# An antibody Fv against a DUF2019 domain-containing protein

The target is a DUF2019 domain-containing protein from Bacteroidota.

Target sequence: MTDPIQEYIRLACEHGECILNGDSKKGNKIHKALMKSINQIRKGTSETREAFYQLLNHNNDSVKIWTSTALLATLEREAVLALETIAQNNKDIFSLTASGTLDCWNKGILTHILDWRQSETAD

Starting Fv, with heavy chain (HC) and light chain (LC) each numbered sequentially: VH: DVQLVESGGGLVQPGGSRKLSCSASGFTLSKYWMHWVRQAPEKGLEWVAYIQAVSPKKYYADTVKGRFTISRDDPKNTLFLQMTSLRSEDTAMYYCVRDDRIYGGVGLDFWGQGTTLTVSS VL: DIVMTQATSSVPVTPGESVSISCRSSKSLKNRLGNTLLYWFLQRPGQSPQLLIYRASNRFSGVPDRFSGSGSGTAFTLTISRLEAEDVGVYYCMQDLDDPFTFGAGTKLELK

Structure prediction before any mutation:
């Protein structure tokens, strides 16, 4: 049985590699798989959801960006801190992605693409 | 080597305006969340406002909302508090405070010496 | 707004004794990441506040090990072992879980 958190981490890391390599075909397939993975985690146990929250502290920038973006509406302060850290630490594509995400969030144009609030929570 | 120097206080009449400044040295101010915290004479500490580093979203205490504006000039490494419609209740020592939450997760780790604002007729 | 309560406003102290200062919050200060967002500051007479303890129990750099923080949820304690004369002043607790950031009213330690 594959741990849904470990599968999510693998997908987010692979998506990050696709961004660095410019492999948009593979990146787009992984993006779809990531959206499904996040929805499965949202619908999972409370232990699985809490493990997902801890990924705001993950070492990989792609994992942190995906996780913080999913959690901006739920854990705004912590998600903003994760994105600000990435935006300031590097001058690479991930720092630009983090800065752009913060800008969209502040302008209210980051929509329900990763809407954590719509998860099914009936256990 | 970290230094925060507040200025711009002094005596103001009720209804007046004043702009406080805080010059930072030894670190890049725009990389940190920055705060204003005040302390009325012989009273406790009251948080006034902060500005986030990158976003840079601004937040205010309800007691100053609509009257005070936090801002910064990144090239000058300087934080500001623009105050309008001043009341006697705004009389306090105003501290410029660095928030080391992005790098160290520490919070309000460095406080300036403060500048005194007195609002009196 | 989260209310921070320091029930004791003043504590007379003697150098060398151990003293504890209490702080209560109107709601749990534990965020979803498991961090307890409670802080302690000391303001010595005529000085700016200085950070002592962050996230309930971590000593800030340069703070002597006679200072220790404890507690969780809504009840917190700052303990000073072997108090020194320089430890007199006003101690404030603060939370940064929610906006606005809020402080307790302070607990003054003063020599007997």
């Amino acid at each position: 049985m594959t741990d849904p958190i470990q599968e999510y981490i693998r997908l987010a890391c692979e998506h990050g590699e696709c961004i660095l390599n410019g492999d948009s075909k593979k990146g787009n397939k992984i993006h779809k798989a990531l959206m499904k993975s996040i929805n499965q985690i949202r619908k999972g146990t409370s232990e699985t959801r809490e493990a997902f929250y801890q990924l705001l502290n993950h070492n990989n920038d792609s994992v942190k960006i995906w996780t913080s973006t999913a959690l901006l509406a739920t854990l705004e302060r912590e998600a903003v801190l994760a994105l600000e850290t990435i935006a300031q630490n590097n001058k690479d594509i991930f720092s630009l992605t983090a800065s752009g995400t913060l800008d969209c969030w502040n302008k209210g144009i980051l929509t329900h693409i990763l809407d954590w609030r719509q998860s099914e929570t009936a256990d | 080597d970290v230094q925060l120097v507040e200025s711009g206080g002094g005596l103001v009449q009720p209804g007046g305006s004043r702009k406080l400044s805080c010059s930072a040295s030894g670190f890049t101010l725009s990389k940190y969340w920055m705060h204003w915290v005040r302390q009325a004479p012989e009273k406790g500490l009251e948080w006034v406002a902060y500005i986030q580093a990158v976003s840079p979203k601004k937040y205010y205490a309800d007691t100053v909302k609509g009257r005070f504006t936090i801002s910064r000039d990144d090239p000058k490494n300087t934080l500001f508090l623009q105050m309008t419609s001043l009341r006697s209740e705004d009389t306090a020592m105003y501290y410029c405070v660095r928030d080391d939450r992005i790098y160290g997760g520490v919070g309000l780790d460095f406080w300036g010496q403060g500048t005194t604002l007195t609002v009196s007729s | 707004d989260i209310v921070m309560t320091q029930a004791t406003s003043s504590v007379p102290v003697t150098p060398g004794e151990s003293v504890s200062i209490s702080c209560r919050s109107s709601k749990s200060l534990k965020n979803r990441l498991g961090n307890t967002l409670l802080y302690w500051f000391l303001q010595r007479p005529g000085q700016s506040p200085q950070l002592l303890i962050y996230r309930a129990s971590n000593r800030f750099s340069g703070v002597p090990d006679r200072f220790s923080g404890s507690g969780s949820g809504t009840a917190f304690t700052l303990t000073i072992s072997r108090l020194e004369a320089e430890d007199v002043g006003v101690y404030y607790c603060m939370q940064d879980l929610d906006d606005p950031f809020t402080f307790g009213a302070g607990t003054k330690l003063e020599l007997k």

The structures, and every verdict on whether a replacement strengthens, weakens or maintains binding, come from computation rather than measurement.

## The LC loops at target R77 and Y53

What does LC D99->E do, given that this CDR-L3 aspartate forms a salt bridge with target R77?

The replacement is predicted to be tolerated, and the starting design remains the baseline, the best design so far. Glutamate keeps the salt bridge, and HC W33 gains packing against target E84. Either length of acidic side chain apparently reaches the arginine.

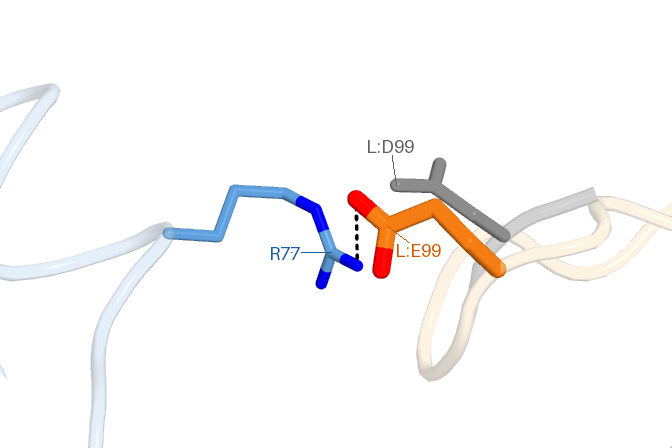
LC D99->E is shown beside target R77, with the old side chain gray, the new one orange and the target blue. Here and below, any dashes link polar atoms that lie close in one sampled model; only those that persist from model to model count as bonds in the text.

LC D96 hydrogen-bonds to target R77 through its backbone. How does LC D96->Y fare?

It ranks about level with the baseline and is not kept. The backbone bond persists, probably because it needs no particular side chain. New contacts from HC W33 to target V80 and HC I102 to target T85 bring no evident benefit.

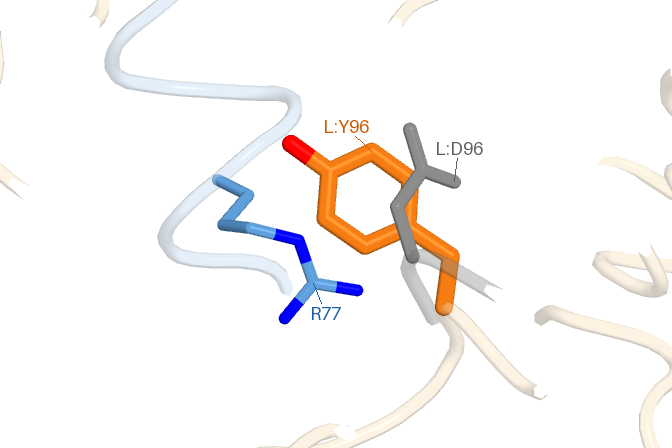
LC D96->Y is shown with target R77.

In CDR-L1, LC R32 hydrogen-bonds to target Y53 and lies against Y53 and L75. What happens when it changes along with position 96, in LC R32->S/D96->Y?

This mutant is predicted to be severely damaging, and no reliable bound arrangement emerges. Since LC D96->Y alone is tolerated, suspicion falls on the serine, which is probably too short to cover target Y53 and L75.

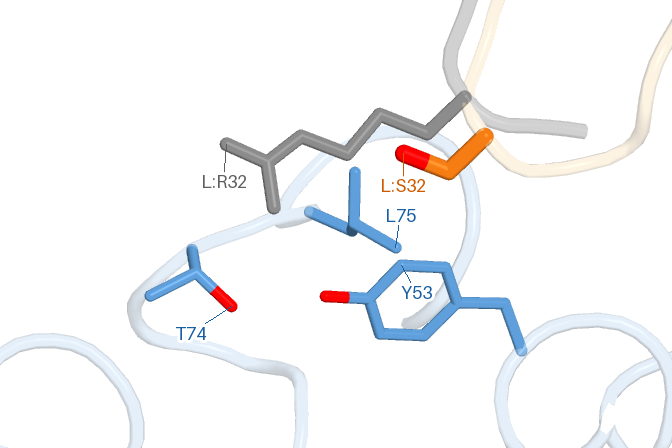
LC R32->S is shown near target Y53, T74 and L75.

## The HC loops at target Q88 and L81

HC K31, in CDR-H1, rests against target Q88. What is the effect of HC K31->Q?

The ranking is essentially unchanged, so lysine stays. Glutamine makes the same contact, suggesting that a positive charge is unnecessary beside this neutral target residue.

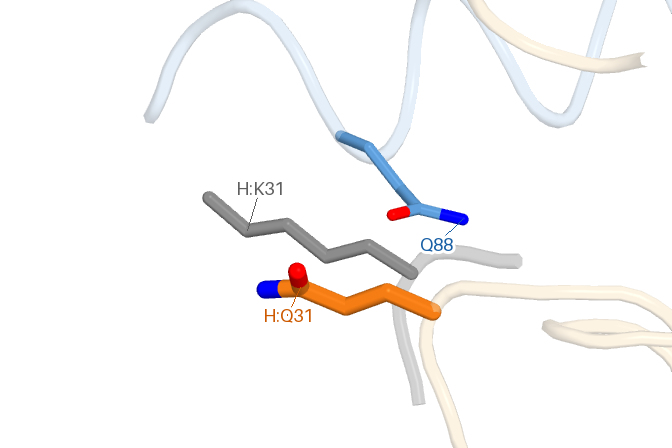
HC K31->Q appears next to target Q88.

What follows from HC Y103->P, at a CDR-H3 tyrosine that hydrogen-bonds to target Q88?

Proline is predicted to destabilize the complex greatly. It only grazes target N57, L81 and T85. Target E84 also loses its backbone bonds from HC V54 and S55 and its packing with HC I102. Proline restricts the backbone, so it may reshape the loop and shift the neighboring CDR-H2 contacts.

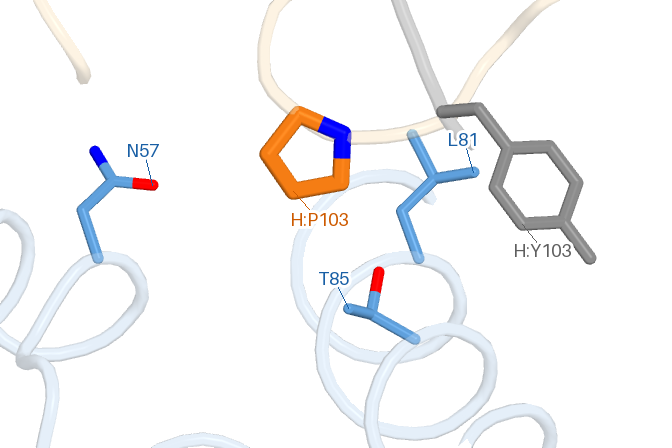
HC Y103->P is shown with target N57, L81 and T85, with the old binder laid onto the new pose.

HC R101 leans on target L81 and sits near the like-charged target R77, which LC L97 just brushes. How does HC R101->W/LC L97->W compare with the baseline?

It ranks far lower, and the Fv cannot be placed with confidence. Two bulky rings may crowd the area around target R77, outweighing any relief of charge repulsion, but neither replacement is tested alone.

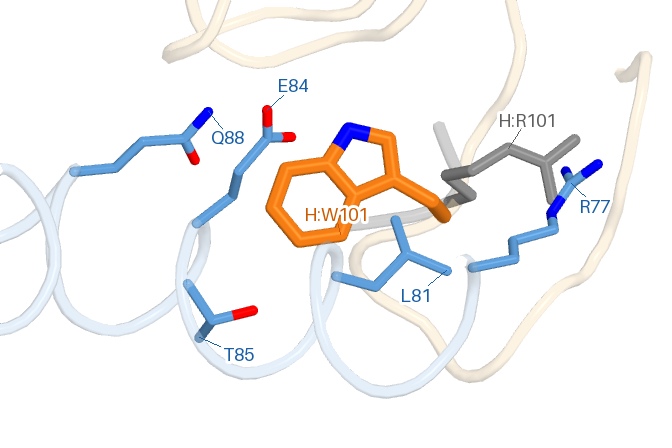
HC R101->W is shown among target R77, L81, E84, T85 and Q88.

## CDR-L1, CDR-L3 and CDR-H2

LC L33 nestles against target Y53, Q54 and E78, with a backbone hydrogen bond to Q54. What does LC L33->N do?

It is predicted to be highly damaging, leaving no dependable model of the complex. Asparagine is close to leucine in size but polar, so the likely loss is nonpolar packing against the tyrosine ring and nearby side-chain carbons.

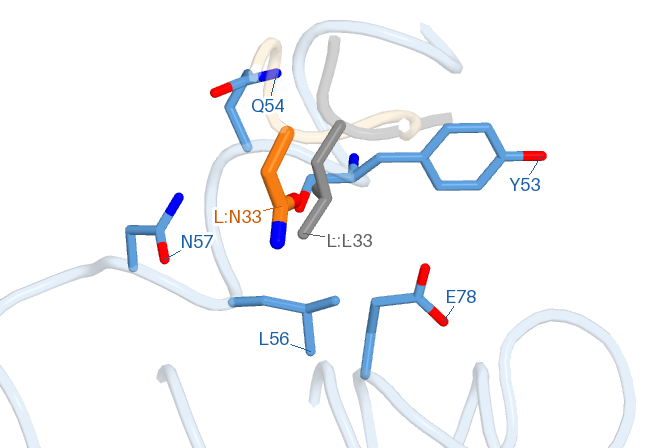
LC L33->N is drawn with target Y53, Q54, L56, N57 and E78.

LC D98 has only a glancing contact with target R77, whereas LC D99 forms the salt bridge. What comes of LC D98->S/D99->A?

The pair is predicted to be tolerated, and the baseline stands. Neither new residue holds a steady contact, but LC D96 now forms a salt bridge with target R77. One acid in this loop can apparently stand in for another.

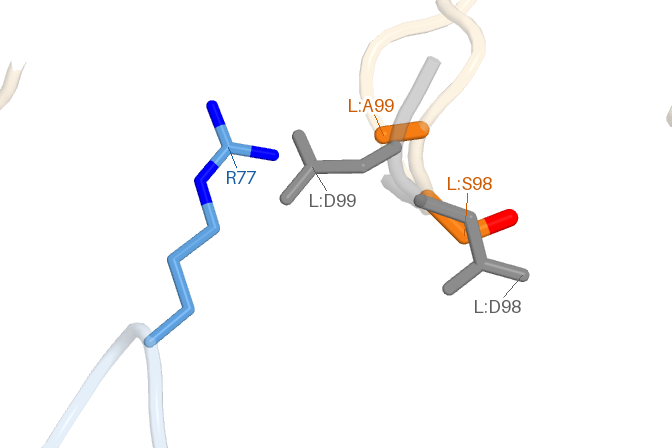
LC D98->S/D99->A is shown with target R77.

HC V54 contacts target E84, A87, Q88 and L102, and its backbone bonds to E84. LC R32 lies on target Y53 and L75. Where does HC V54->F/LC R32->K rank?

It falls far below the baseline, with no trustworthy binding geometry. Phenylalanine may be too large for the valine's niche between helices, or lysine may cover target Y53 poorly. The two effects cannot be separated.

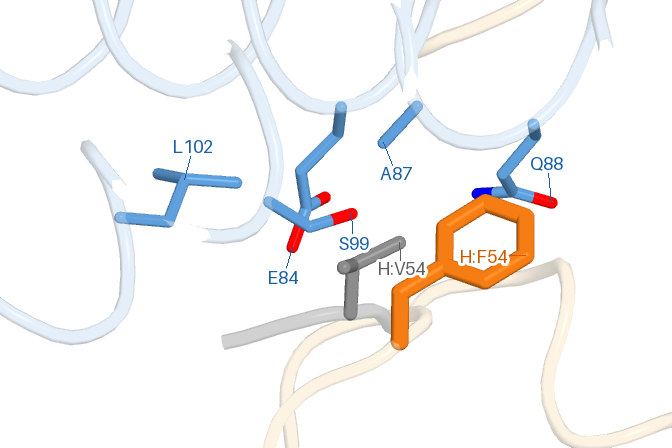
HC V54->F is laid onto the earlier pose beside target E84, A87, Q88, S99 and L102.

HC K57 forms a salt bridge with target E76 and touches target N106, while the LC D96 backbone bonds to target R77. What is expected of HC K57->D/LC D96->H?

The mutant is predicted to destabilize the complex severely, and its position on the target is uncertain. An aspartate facing target E76 plausibly turns attraction into repulsion, although the histidine may contribute too.

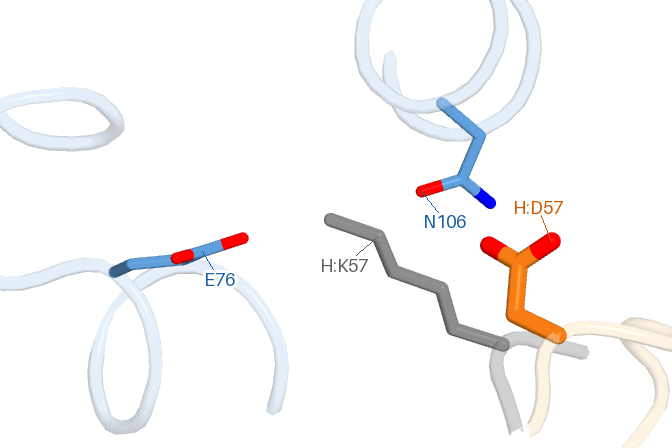
HC K57->D is laid onto the earlier pose near target E76 and N106.

What about LC R32->L, at the arginine that hydrogen-bonds to target Y53 and covers Y53 and L75?

This replacement is predicted to be advantageous and enters the baseline. Leucine gives up the hydrogen bond, keeps both packing contacts and adds target R117. Nonpolar coverage seems to matter more than the bond, consistent with the serine result, and removing a positive charge near R117 may help.

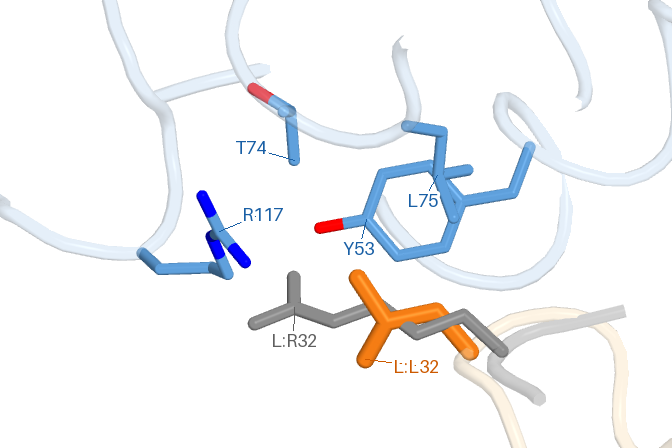
LC R32->L is shown with target Y53, T74, L75 and R117.

HC K57 pairs with target E76 and touches N106, and LC F101 lies against target R77. How does HC K57->S/LC F101->M fare?

It ranks lower than the new baseline. Serine hydrogen-bonds to target N106 but loses the salt bridge, and methionine makes no lasting contact. LC D96 gains a salt bridge to target R77, while HC S55, LC L33 and LC L97 lose contacts. Either the missing charge pair or the missing ring could be responsible.

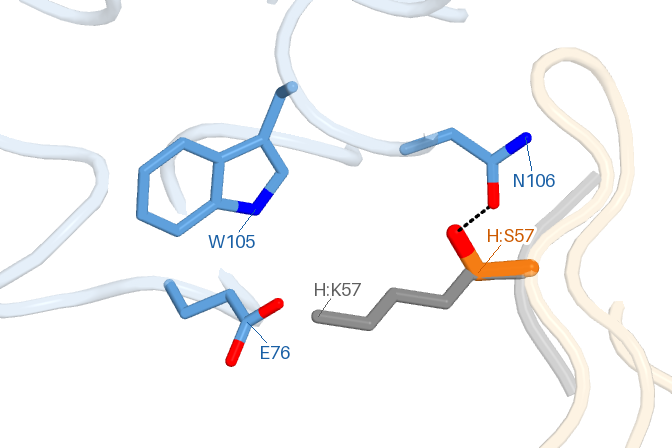
HC K57->S appears with target E76, W105 and N106.

LC L33 now touches target L56 as well as Y53, Q54 and E78. What does LC L33->V do?

Valine is predicted to be damaging. Only the contact with target Y53 survives. Being nonpolar is apparently insufficient here, since the shorter side chain lacks leucine's reach.

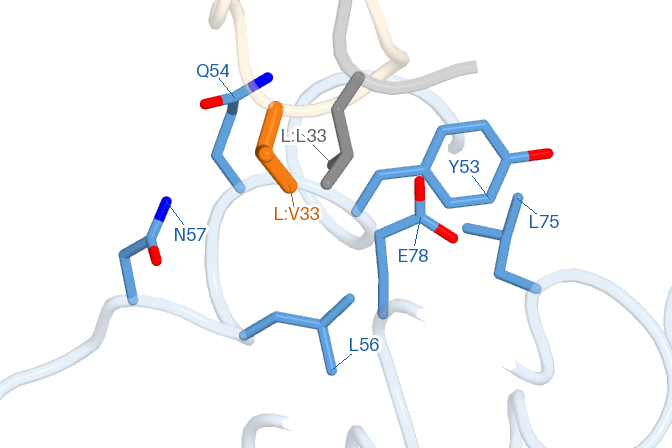
LC L33->V is shown among target Y53, Q54, L56 and E78.

## The loops along the target's helices

HC I102, in CDR-H3, sits against target L81 and E84. What is the result of HC I102->R?

The mutant ranks higher and becomes the baseline. Arginine merely skims target L81. HC S30 takes over from HC K31 in bonding to target Q88, and HC S55 loses its backbone bond to target E84. These contacts do not explain the gain.

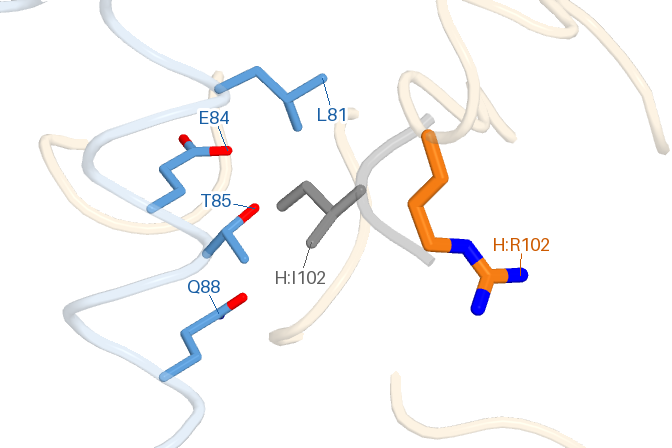
HC I102->R is drawn with target L81, E84, T85 and Q88.

HC S55 touches target L102 and bonds through its backbone to target N106. How does HC S55->D compare?

It is predicted to destabilize the complex. Aspartate keeps those contacts and adds packing and a hydrogen bond to the backbone of target D103, but it also approaches that residue's negative charge. Repulsion probably outweighs the added contacts.

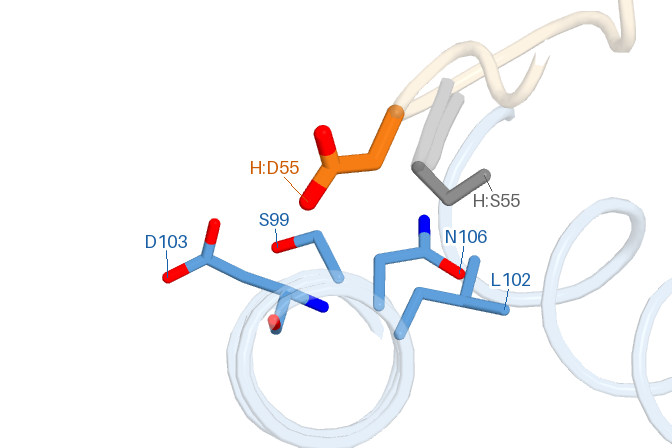
HC S55->D is shown near target S99, L102, D103 and N106.

With LC L33 seated against target Y53, Q54 and E78, what happens in LC L33->F?

The mutant ranks lower. The ring contacts target Q54, L56 and N57 and leaves Y53 and E78. LC N31 also loses its hydrogen bond to target E78, and LC L32 its contact with target R117. The extra bulk seems to displace the loop.

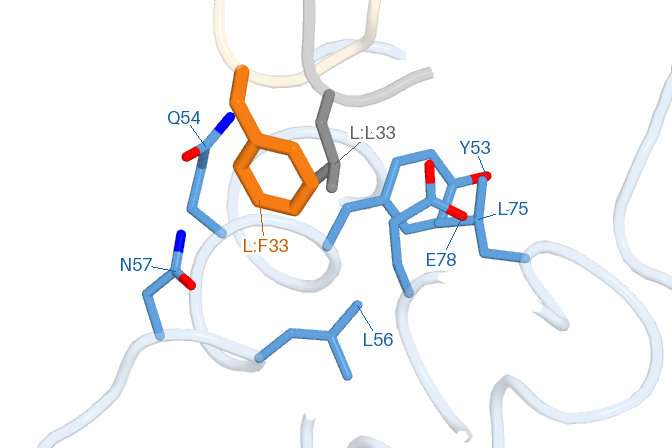
LC L33->F appears with target Y53, Q54, L56, N57 and E78.

In CDR-H2, HC Q52 rests on target V80, and the HC A53 backbone bonds to target E84. What does HC Q52->R/A53->T bring?

The pair is predicted to stabilize the complex and is kept. Arginine retains the V80 contact and forms a salt bridge with target E76, despite lying near target R77, while threonine hydrogen-bonds to E84. HC V54 gains packing with target A87 and S99, and HC S55 another bond to target N106, though bonds from HC V54 to E84 and HC Y59 to E76 disappear. Better pairing with the two glutamates is a plausible cause, but neither replacement can be credited alone.

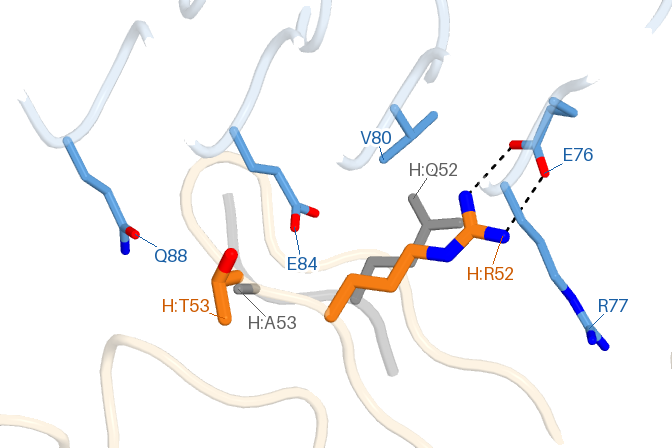
HC Q52->R/A53->T is shown with target E76, R77, V80, E84 and Q88.

## The whole interface

The best design overall carries LC R32->L and HC Q52->R/A53->T/I102->R, and it ranks far higher than the start, with a confidently predicted interface.

Final sequence: VH: DVQLVESGGGLVQPGGSRKLSCSASGFTLSKYWMHWVRQAPEKGLEWVAYIRTVSPKKYYADTVKGRFTISRDDPKNTLFLQMTSLRSEDTAMYYCVRDDRRYGGVGLDFWGQGTTLTVSS VL: DIVMTQATSSVPVTPGESVSISCRSSKSLKNLLGNTLLYWFLQRPGQSPQLLIYRASNRFSGVPDRFSGSGSGTAFTLTISRLEAEDVGVYYCMQDLDDPFTFGAGTKLELK

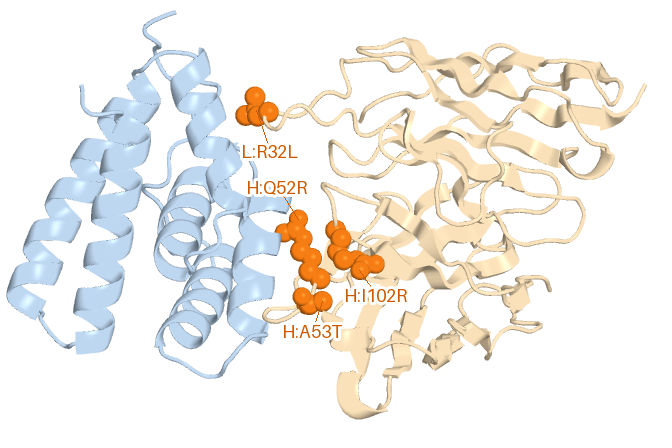
The final complex shows the target in pale blue, the binder in pale orange and the changed side chains as orange spheres.

In CDR-L1, the predictions favor leucines at LC 32 and 33 over target Y53 and L75. LC 33 is especially selective, with polar, shorter and bulkier replacements all ranking lower. In CDR-L3, they favor an acid within reach of target R77, apparently from either LC 96 or 99, with LC F101 retained alongside.

In the HC, the favored design sets R52 against target E76, and the hydrogen-bond donors W33 and T53 against target E84. It keeps a compact V54 and a small, neutral S55 beside target L102. Arginine is preferred to isoleucine at HC 102 for unclear reasons, while HC 31 accepts lysine or glutamine.

The predictions argue against proline at HC 103 and an acid at HC 55. Less certainly, because the evidence comes from paired replacements, they also disfavor serine at LC 32, loss of the lysine at HC 57, and large aromatic rings at HC 54, HC 101 or LC 97.